The target is UPF0102 protein EV192_106425, from Pseudonocardiaceae.

Target sequence: MTTRPANPRHELGKRGEDLAVDYLTRHGLKFLIRNWRCREGEVDILLTDDSARVLVACEVKTRSGGGFGTPAEAVDDEKARRVRLVATHWLAHFKVPWVPIRGDIMSIVWPPNTTPRIRHWKGAF

Starting minibinder: MIRLKVKDPKLRKILDKFVSKGLAFVYENEDGDEVYEYDPEWIIRKLAAGEVDAKDVVELAKELGDEEFLESIKERNPDNPYVKKYFKLLE

Predicted starting complex, target first:
């Protein structure tokens, strides 16, 4: 009996998203849903910042090396537009009154067998 | 939550162990500085739940020089074998 190695790219992305949820919630945001999809696309994480009364759409980019990059490298203008549209559809789907949508980016550098390093860009899109 | 910039390699190694277990974070702040962040209360709850090694938690608190953290470990985990030994609770 043997197990196949997990797909390293999928596993790294999942671990990055897990870390992002943990970080964001421990910093006061309230978790709503992950990987929510509609016709226009997908958003990695949706949360609320109740103190600011906003819906936060957070995109997570996890890398095994290099630096954090820039917000534009993580989420270009087209992706930003789609993610904001997806978040708008979430509000409509659940009949939640409109609130401002803030686009966040969580960049994570997580080399093999090392500690993950985080960069959180609030309001990057 | 406690935040600090770490220059001591020994403390960095200890904190990195906690980051790897999801019990601390390390991030780059807006000034480009590396910042470690942890919550003693959360760590003590994980210790009480048996989800982190008492030796590691005591070592962290000791290397930080955080007497309040050390006392809280003792008070809230008196039956832990390592805590008993370290604090000599069975004298």
């Amino acid at each position: 009996m043997t197990t196949r190695p997990a797909n390293p790219r999928h596993e790294l992305g999942k671990r990055g998203e897990d870390l992002a949820v943990d970080y964001l919630t421990r910093h006061g945001l309230k978790f709503l849903i992950r990987n929510w999809r509609c016709r226009e696309g997908e958003v990695d994480i949706l949360l609320t910042d109740d103190s600011a009364r906003v819906l936060v759409a957070c995109e997570v980019k996890t890398r095994s090396g290099g630096g954090f990059g820039t917000p534009a490298e993580a989420v270009d203008d087209e992706k930003a537009r789609r993610v904001r549209l997806v978040a708008t559809h979430w509000l409509a789907h659940f009949k939640v009154p409109w609130v401002p949508i803030r686009g966040d980016i969580m960049s994570i550098v997580w080399p093999p067998n090392t500690t993950p390093r985080i960069r959180h860009w609030k309001g990057a899109f | 939550m406690i935040r600090l910039k770490v220059k001591d390699p020994k403390l960095r190694k200890i904190l990195d162990k906690f980051v790897s277990k999801g019990l601390a974070f390390v991030y780059e702040n807006e000034d480009g500085d590396e910042v470690y962040e942890y919550d003693p209360e959360w760590i003590i709850r994980k210790l009480a739940a048996g989800e982190v090694d008492a030796k590691d938690v005591v070592e962290l608190a000791k290397e930080l020089g955080d007497e309040e953290f050390l006392e809280s470990i003792k008070e809230r985990n008196p039956d832990n074998p390592y805590v008993k030994k370290y604090f000599k609770l069975l004298e």

All structures and binding outcomes here are computed, reflecting predicted interface quality without experimental support.

## Step 1

The binder substitutions M1Q/D16S/E28L/E34R make predicted binding much weaker. In the starting design, binder D16 and E34 form salt bridges with target R117, and binder E28 with target R119. The variant cannot be placed reliably, plausibly because these acids are gone and an arginine now faces a positive patch. The starting design remains the incumbent, the best so far.

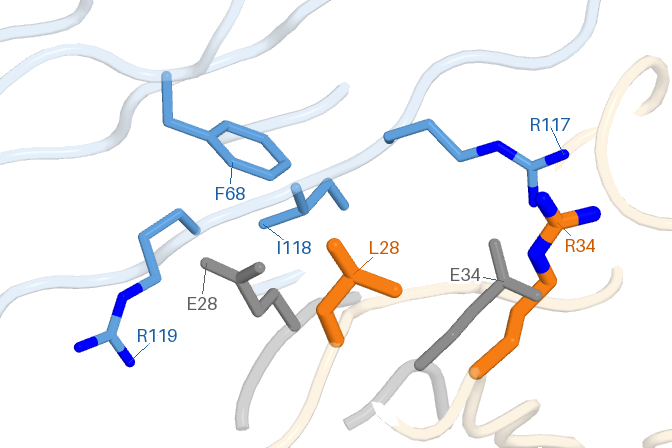
E28L/E34R overlaid on the incumbent's pose near target F68, R117 and R119, with old side chains gray, new ones orange and target residues blue. These views use one predicted model apiece and draw its polar contacts as dashes; a bond that most other predictions lack is treated as absent in the text.

## Step 2

With M1H/E28N/E30D/Y36L, predicted binding is greatly reduced. Asparagine lacks the charge that pairs binder E28 with target R119, and leucine cannot reproduce the hydrogen bond from binder Y36 to target R117. Either loss may contribute, but no dependable complex emerges to inspect.

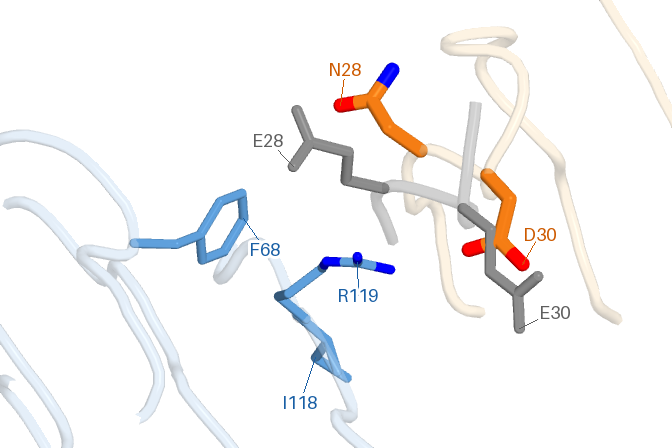
E28N/E30D overlaid on the incumbent's pose, beside target F68, I118 and R119.

## Step 3

F25N/E34Y/W42F/I44K is predicted to weaken binding severely. Binder F25, on strand 2, rests against the target's helical residues L19, D22, Y23, R26 and H27. A small, polar asparagine probably cannot cover this surface, although the other substitutions and an uncertain pose prevent singling it out.

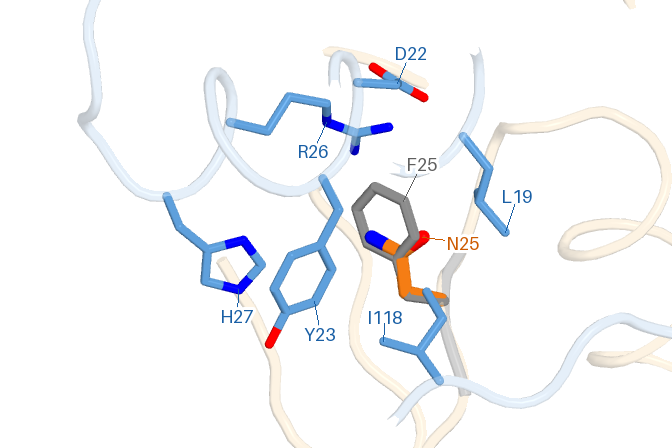
F25N overlaid on the incumbent's pose, facing target L19, Y23 and H27.

## Step 4

F25Y/E30Q/E34V is expected to reduce affinity sharply. Tyrosine keeps the ring at binder position 25 but adds a hydroxyl that may be hard to accommodate, while valine removes a salt bridge to target R117. The variant has no trustworthy placement, and these explanations cannot be separated.

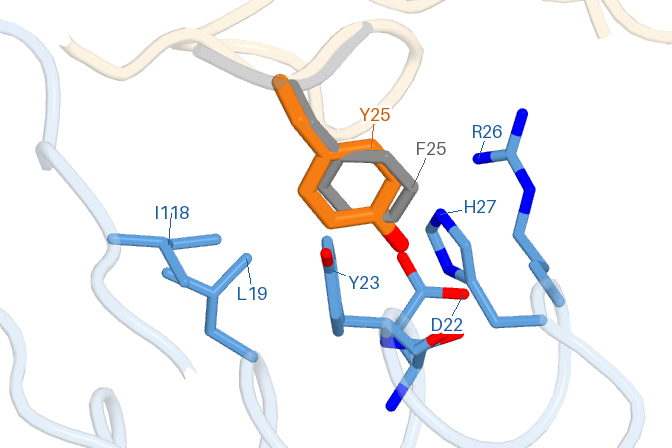
F25Y overlaid on the incumbent's pose, among target L19, D22 and Y23.

## Step 5

Predicted binding is far weaker with D16Q/G22K/E37S. Binder E37, on strand 3, hydrogen-bonds to target H27, which serine may be too short to reach. The binder also loses an acid beside target R117 and gains a lysine near target D22 and R26. How it would dock is unresolved.

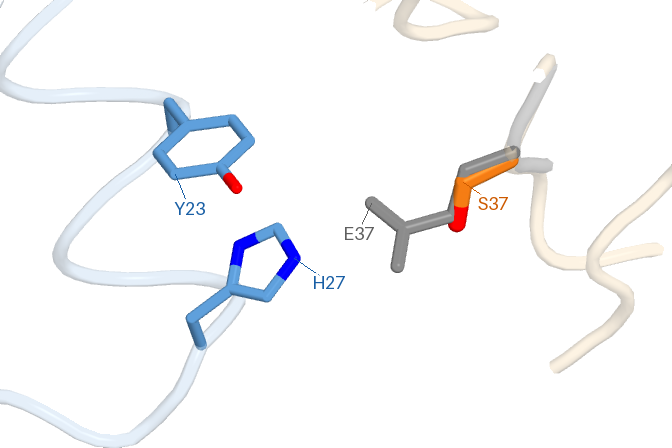
E37S overlaid on the incumbent's pose, near target Y23 and H27.

## Step 6

M1Y/D16S/E28Q/Y36E greatly reduces predicted binding. As in step 1, binder positions 16 and 28 lose the charges that pair with target R117 and R119, and no convincing pose results. A new acid at binder position 36 apparently fails to compensate.

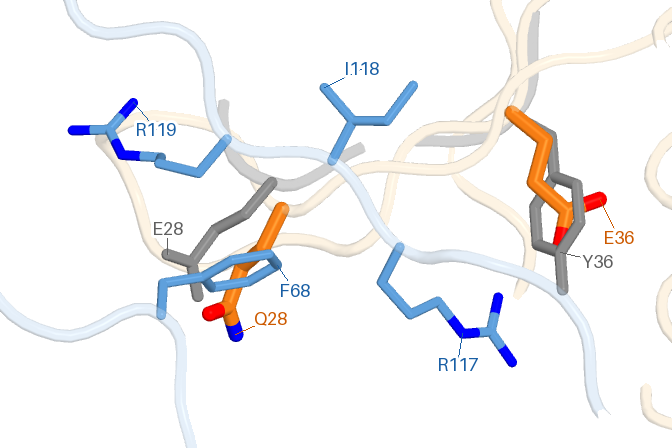
E28Q/Y36E overlaid on the incumbent's pose, near target F68, R117 and R119.

## Step 7

W42Y is predicted to strengthen binding. Both the old and new rings, on binder helix 2, lie against target R26, and aromatic faces generally suit arginine's flat, charged group. The gain belongs to this lone substitution, though the contacts do not explain why tyrosine is preferred. This variant becomes the incumbent.

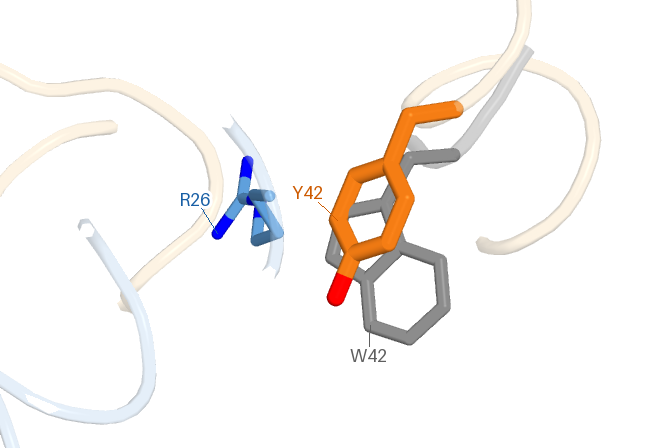
W42Y beside target R26.

## Step 8

With K17E/S20Q/V26L/E28D, predicted binding is improved. On binder helix 1, S20 only grazes target T115, whereas the longer Q20 hydrogen-bonds to it and also reaches target T114. Binder L26 adds contact with target T115 while still touching R117. Shortening the acid at binder position 28 moves its salt bridge from target R119 to R117.

Binder positions 26 and 28 keep their backbone hydrogen bonds to target I118, pairing strand with strand, and position 17 makes no lasting contact. Fuller packing around target T115 is a plausible cause, but no substitution is isolated. All four carry forward.

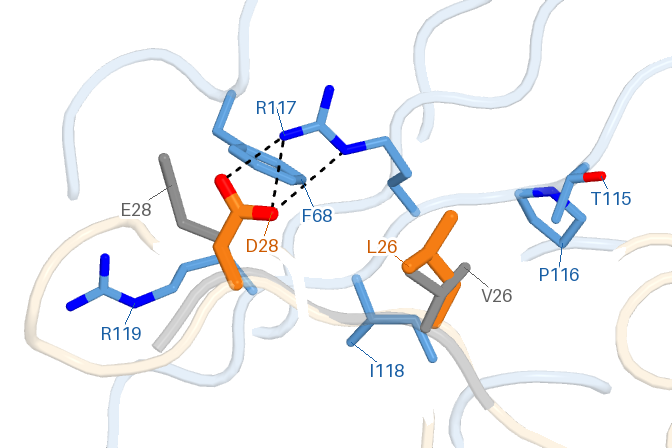
E28D/V26L with target F68 and T115 through R119.

## Step 9

F25R/D28I/E34L/Y42W leaves predicted binding much weaker. The binder trades its central phenyl ring for a charged chain, loses the acids paired with target R117 and reverses step 7. Each could contribute to the failure to find a reliable pose.

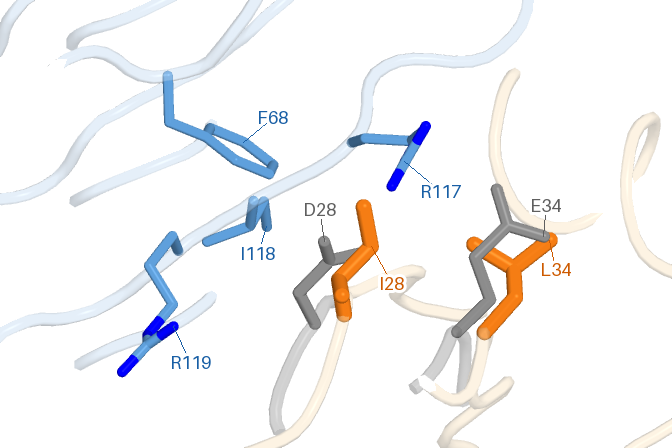
D28I/E34L overlaid on the incumbent's pose, near target F68, R117 and R119.

## Step 10

A24Q is expected to reduce affinity. This binder loop position only brushes target R26 with either side chain, so the contacts offer no explanation. Alanine stays.

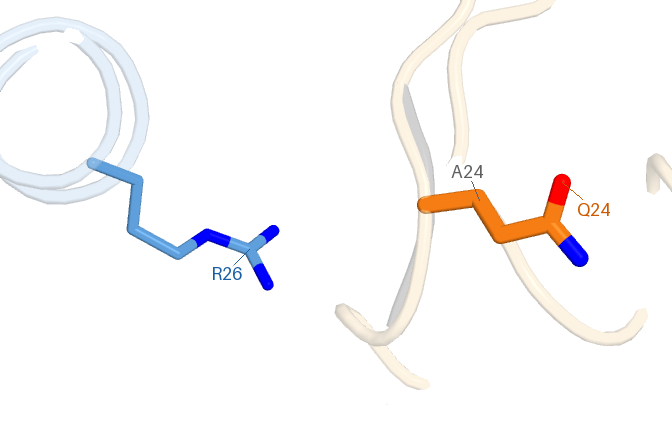
A24Q beside target R26.

## Step 11

Predicted binding is sharply reduced by Q20D/F25N/Y42F/I73M. Binder position 25 again loses its ring, and aspartate shortens the side chain that reaches target T114 and T115. Lost packing is a reasonable inference, though the variant's placement is uncertain.

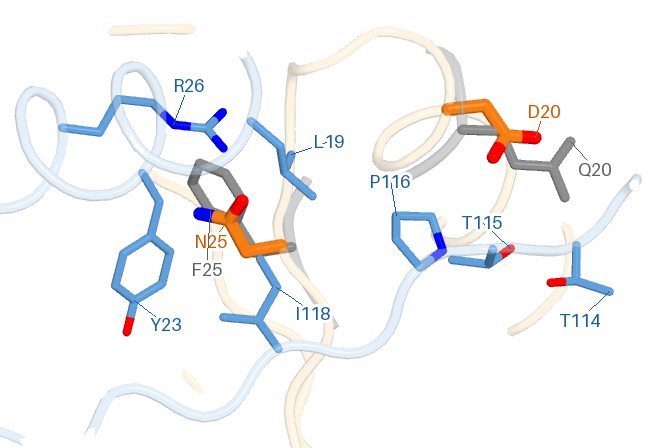
F25N/Q20D with target L19, Y23, R26, T114 and T115.

## Step 12

G22E/L23E/E34Y is predicted to weaken binding greatly. Binder loop position 22 keeps its backbone hydrogen bond to target R26, but now brings a negative charge close to target D22. Binder position 23 remains peripheral, while Y34 gives up the salt bridge and scarcely meets target R117.

Elsewhere, binder D16 and Q20 lose interactions with target T114 and T115. Repulsion and these losses probably outweigh the new contacts made by binder M1, Y27 and D28.

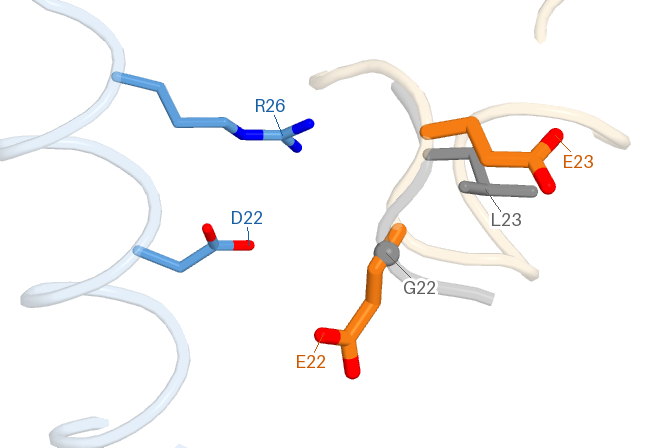
G22E/L23E near target D22 and R26.

## Step 13

M1P/A49K/E71K is expected to enhance affinity. Proline drops the contact between binder M1 and target R26, and the lysines, on binder helices 2 and 4, do not engage the target consistently. Binder Y27 newly touches target Y23, suggesting an indirect effect that cannot be assigned to one substitution. This is the new incumbent.

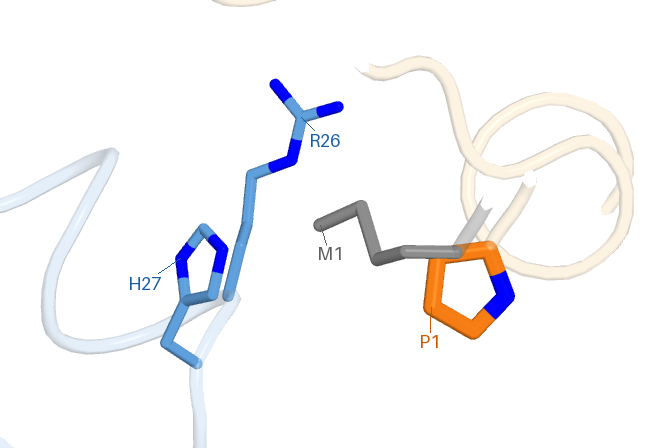
M1P near target R26 and H27.

## Step 14

With D16S/L26D/E30D, predicted binding is far weaker. Binder L26 lies against target T115 and R117 within the strand pairing. Aspartate offers less nonpolar surface and is a poor strand former, which may explain why no clear pose emerges despite the nearby positive charge.

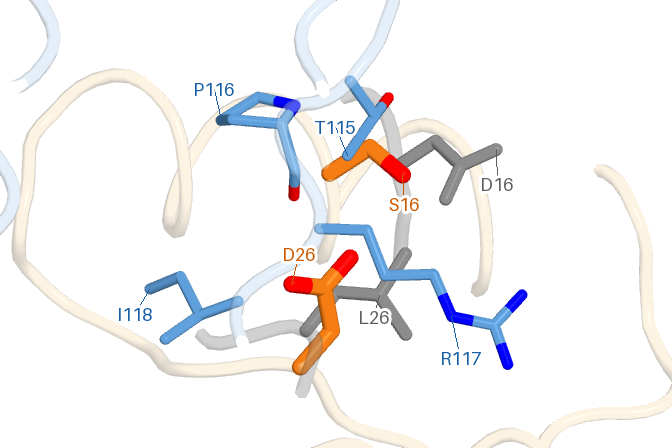
L26D/D16S overlaid on the incumbent's pose, along target T115 through I118.

## Step 15

Q20D/L26A/D28I/R76Q reduces predicted binding by a wide margin. The backbone bonds to target I118 survive, but binder D20 no longer nestles against target T114 and T115, keeping only a hydrogen bond. Binder A26 loses target T115, and binder I28 touches target F68 and R119 without a salt bridge. Binder R12 also comes near the like-charged target R117. Strand pairing alone appears insufficient.

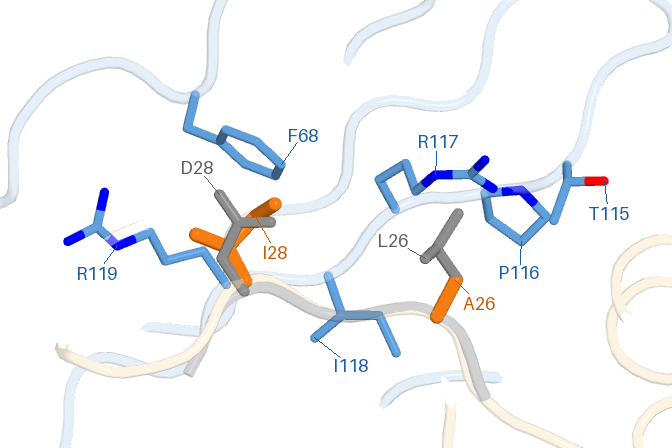
D28I/L26A with target F68 and T115 through R119.

## Step 16

F25S makes predicted binding much weaker. Serine still touches target Y23 and hydrogen-bonds to R26, but abandons target L19, D22 and H27. Binder Y27 and D28 also lose contact with target Y23 and F68, respectively. This single substitution shows that position 25 matters in the model, probably because its ring seats the whole strand.

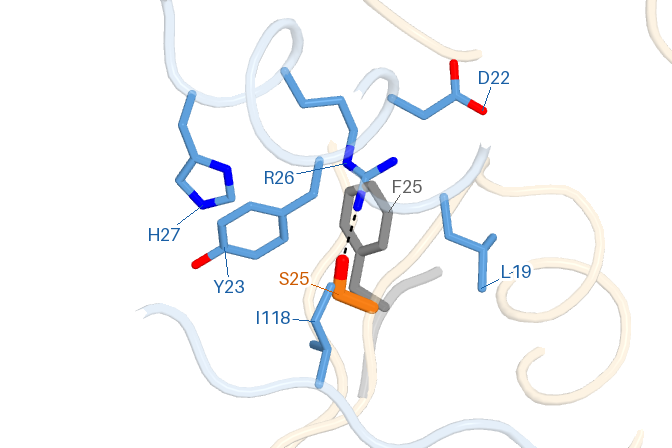
F25S facing target L19, D22, Y23, R26 and H27.

## What the target wants

The best design comes from step 13 and carries M1P/K17E/S20Q/V26L/E28D/W42Y/A49K/E71K. Its interface is confidently modelled, and predicted binding is far stronger than at the start.

Final sequence: PIRLKVKDPKLRKILDEFVQKGLAFLYDNEDGDEVYEYDPEYIIRKLAKGEVDAKDVVELAKELGDEEFLKSIKERNPDNPYVKKYFKLLE

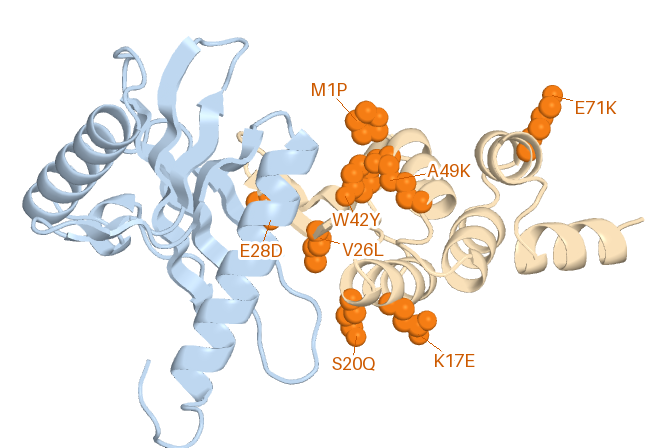
The final complex, with the target pale blue, the binder pale orange and side chains that differ from the start as orange spheres.

The predictions favor a binder strand that pairs with target I118 through positions 26 and 28. Along it, they favor phenylalanine at 25 against the target helix, leucine at 26, tyrosine at 27 and an acid at 28, which joins binder E34 in pairing with target R117.

Around this core, binder D16, V19 and Q20 cover the target's T114 to P116 loop, with glutamine supplying both reach and a hydrogen bond. Binder E37 hydrogen-bonds to target H27, while the binder's Y42 ring and G22 backbone hold target R26.

Single substitutions argue against serine at binder position 25 and glutamine at 24, and for tyrosine over tryptophan at 42. With less certainty, the combined substitutions argue against removing the acids that face the target's arginines, making binder position 26 small or charged, and placing an acid beside target D22.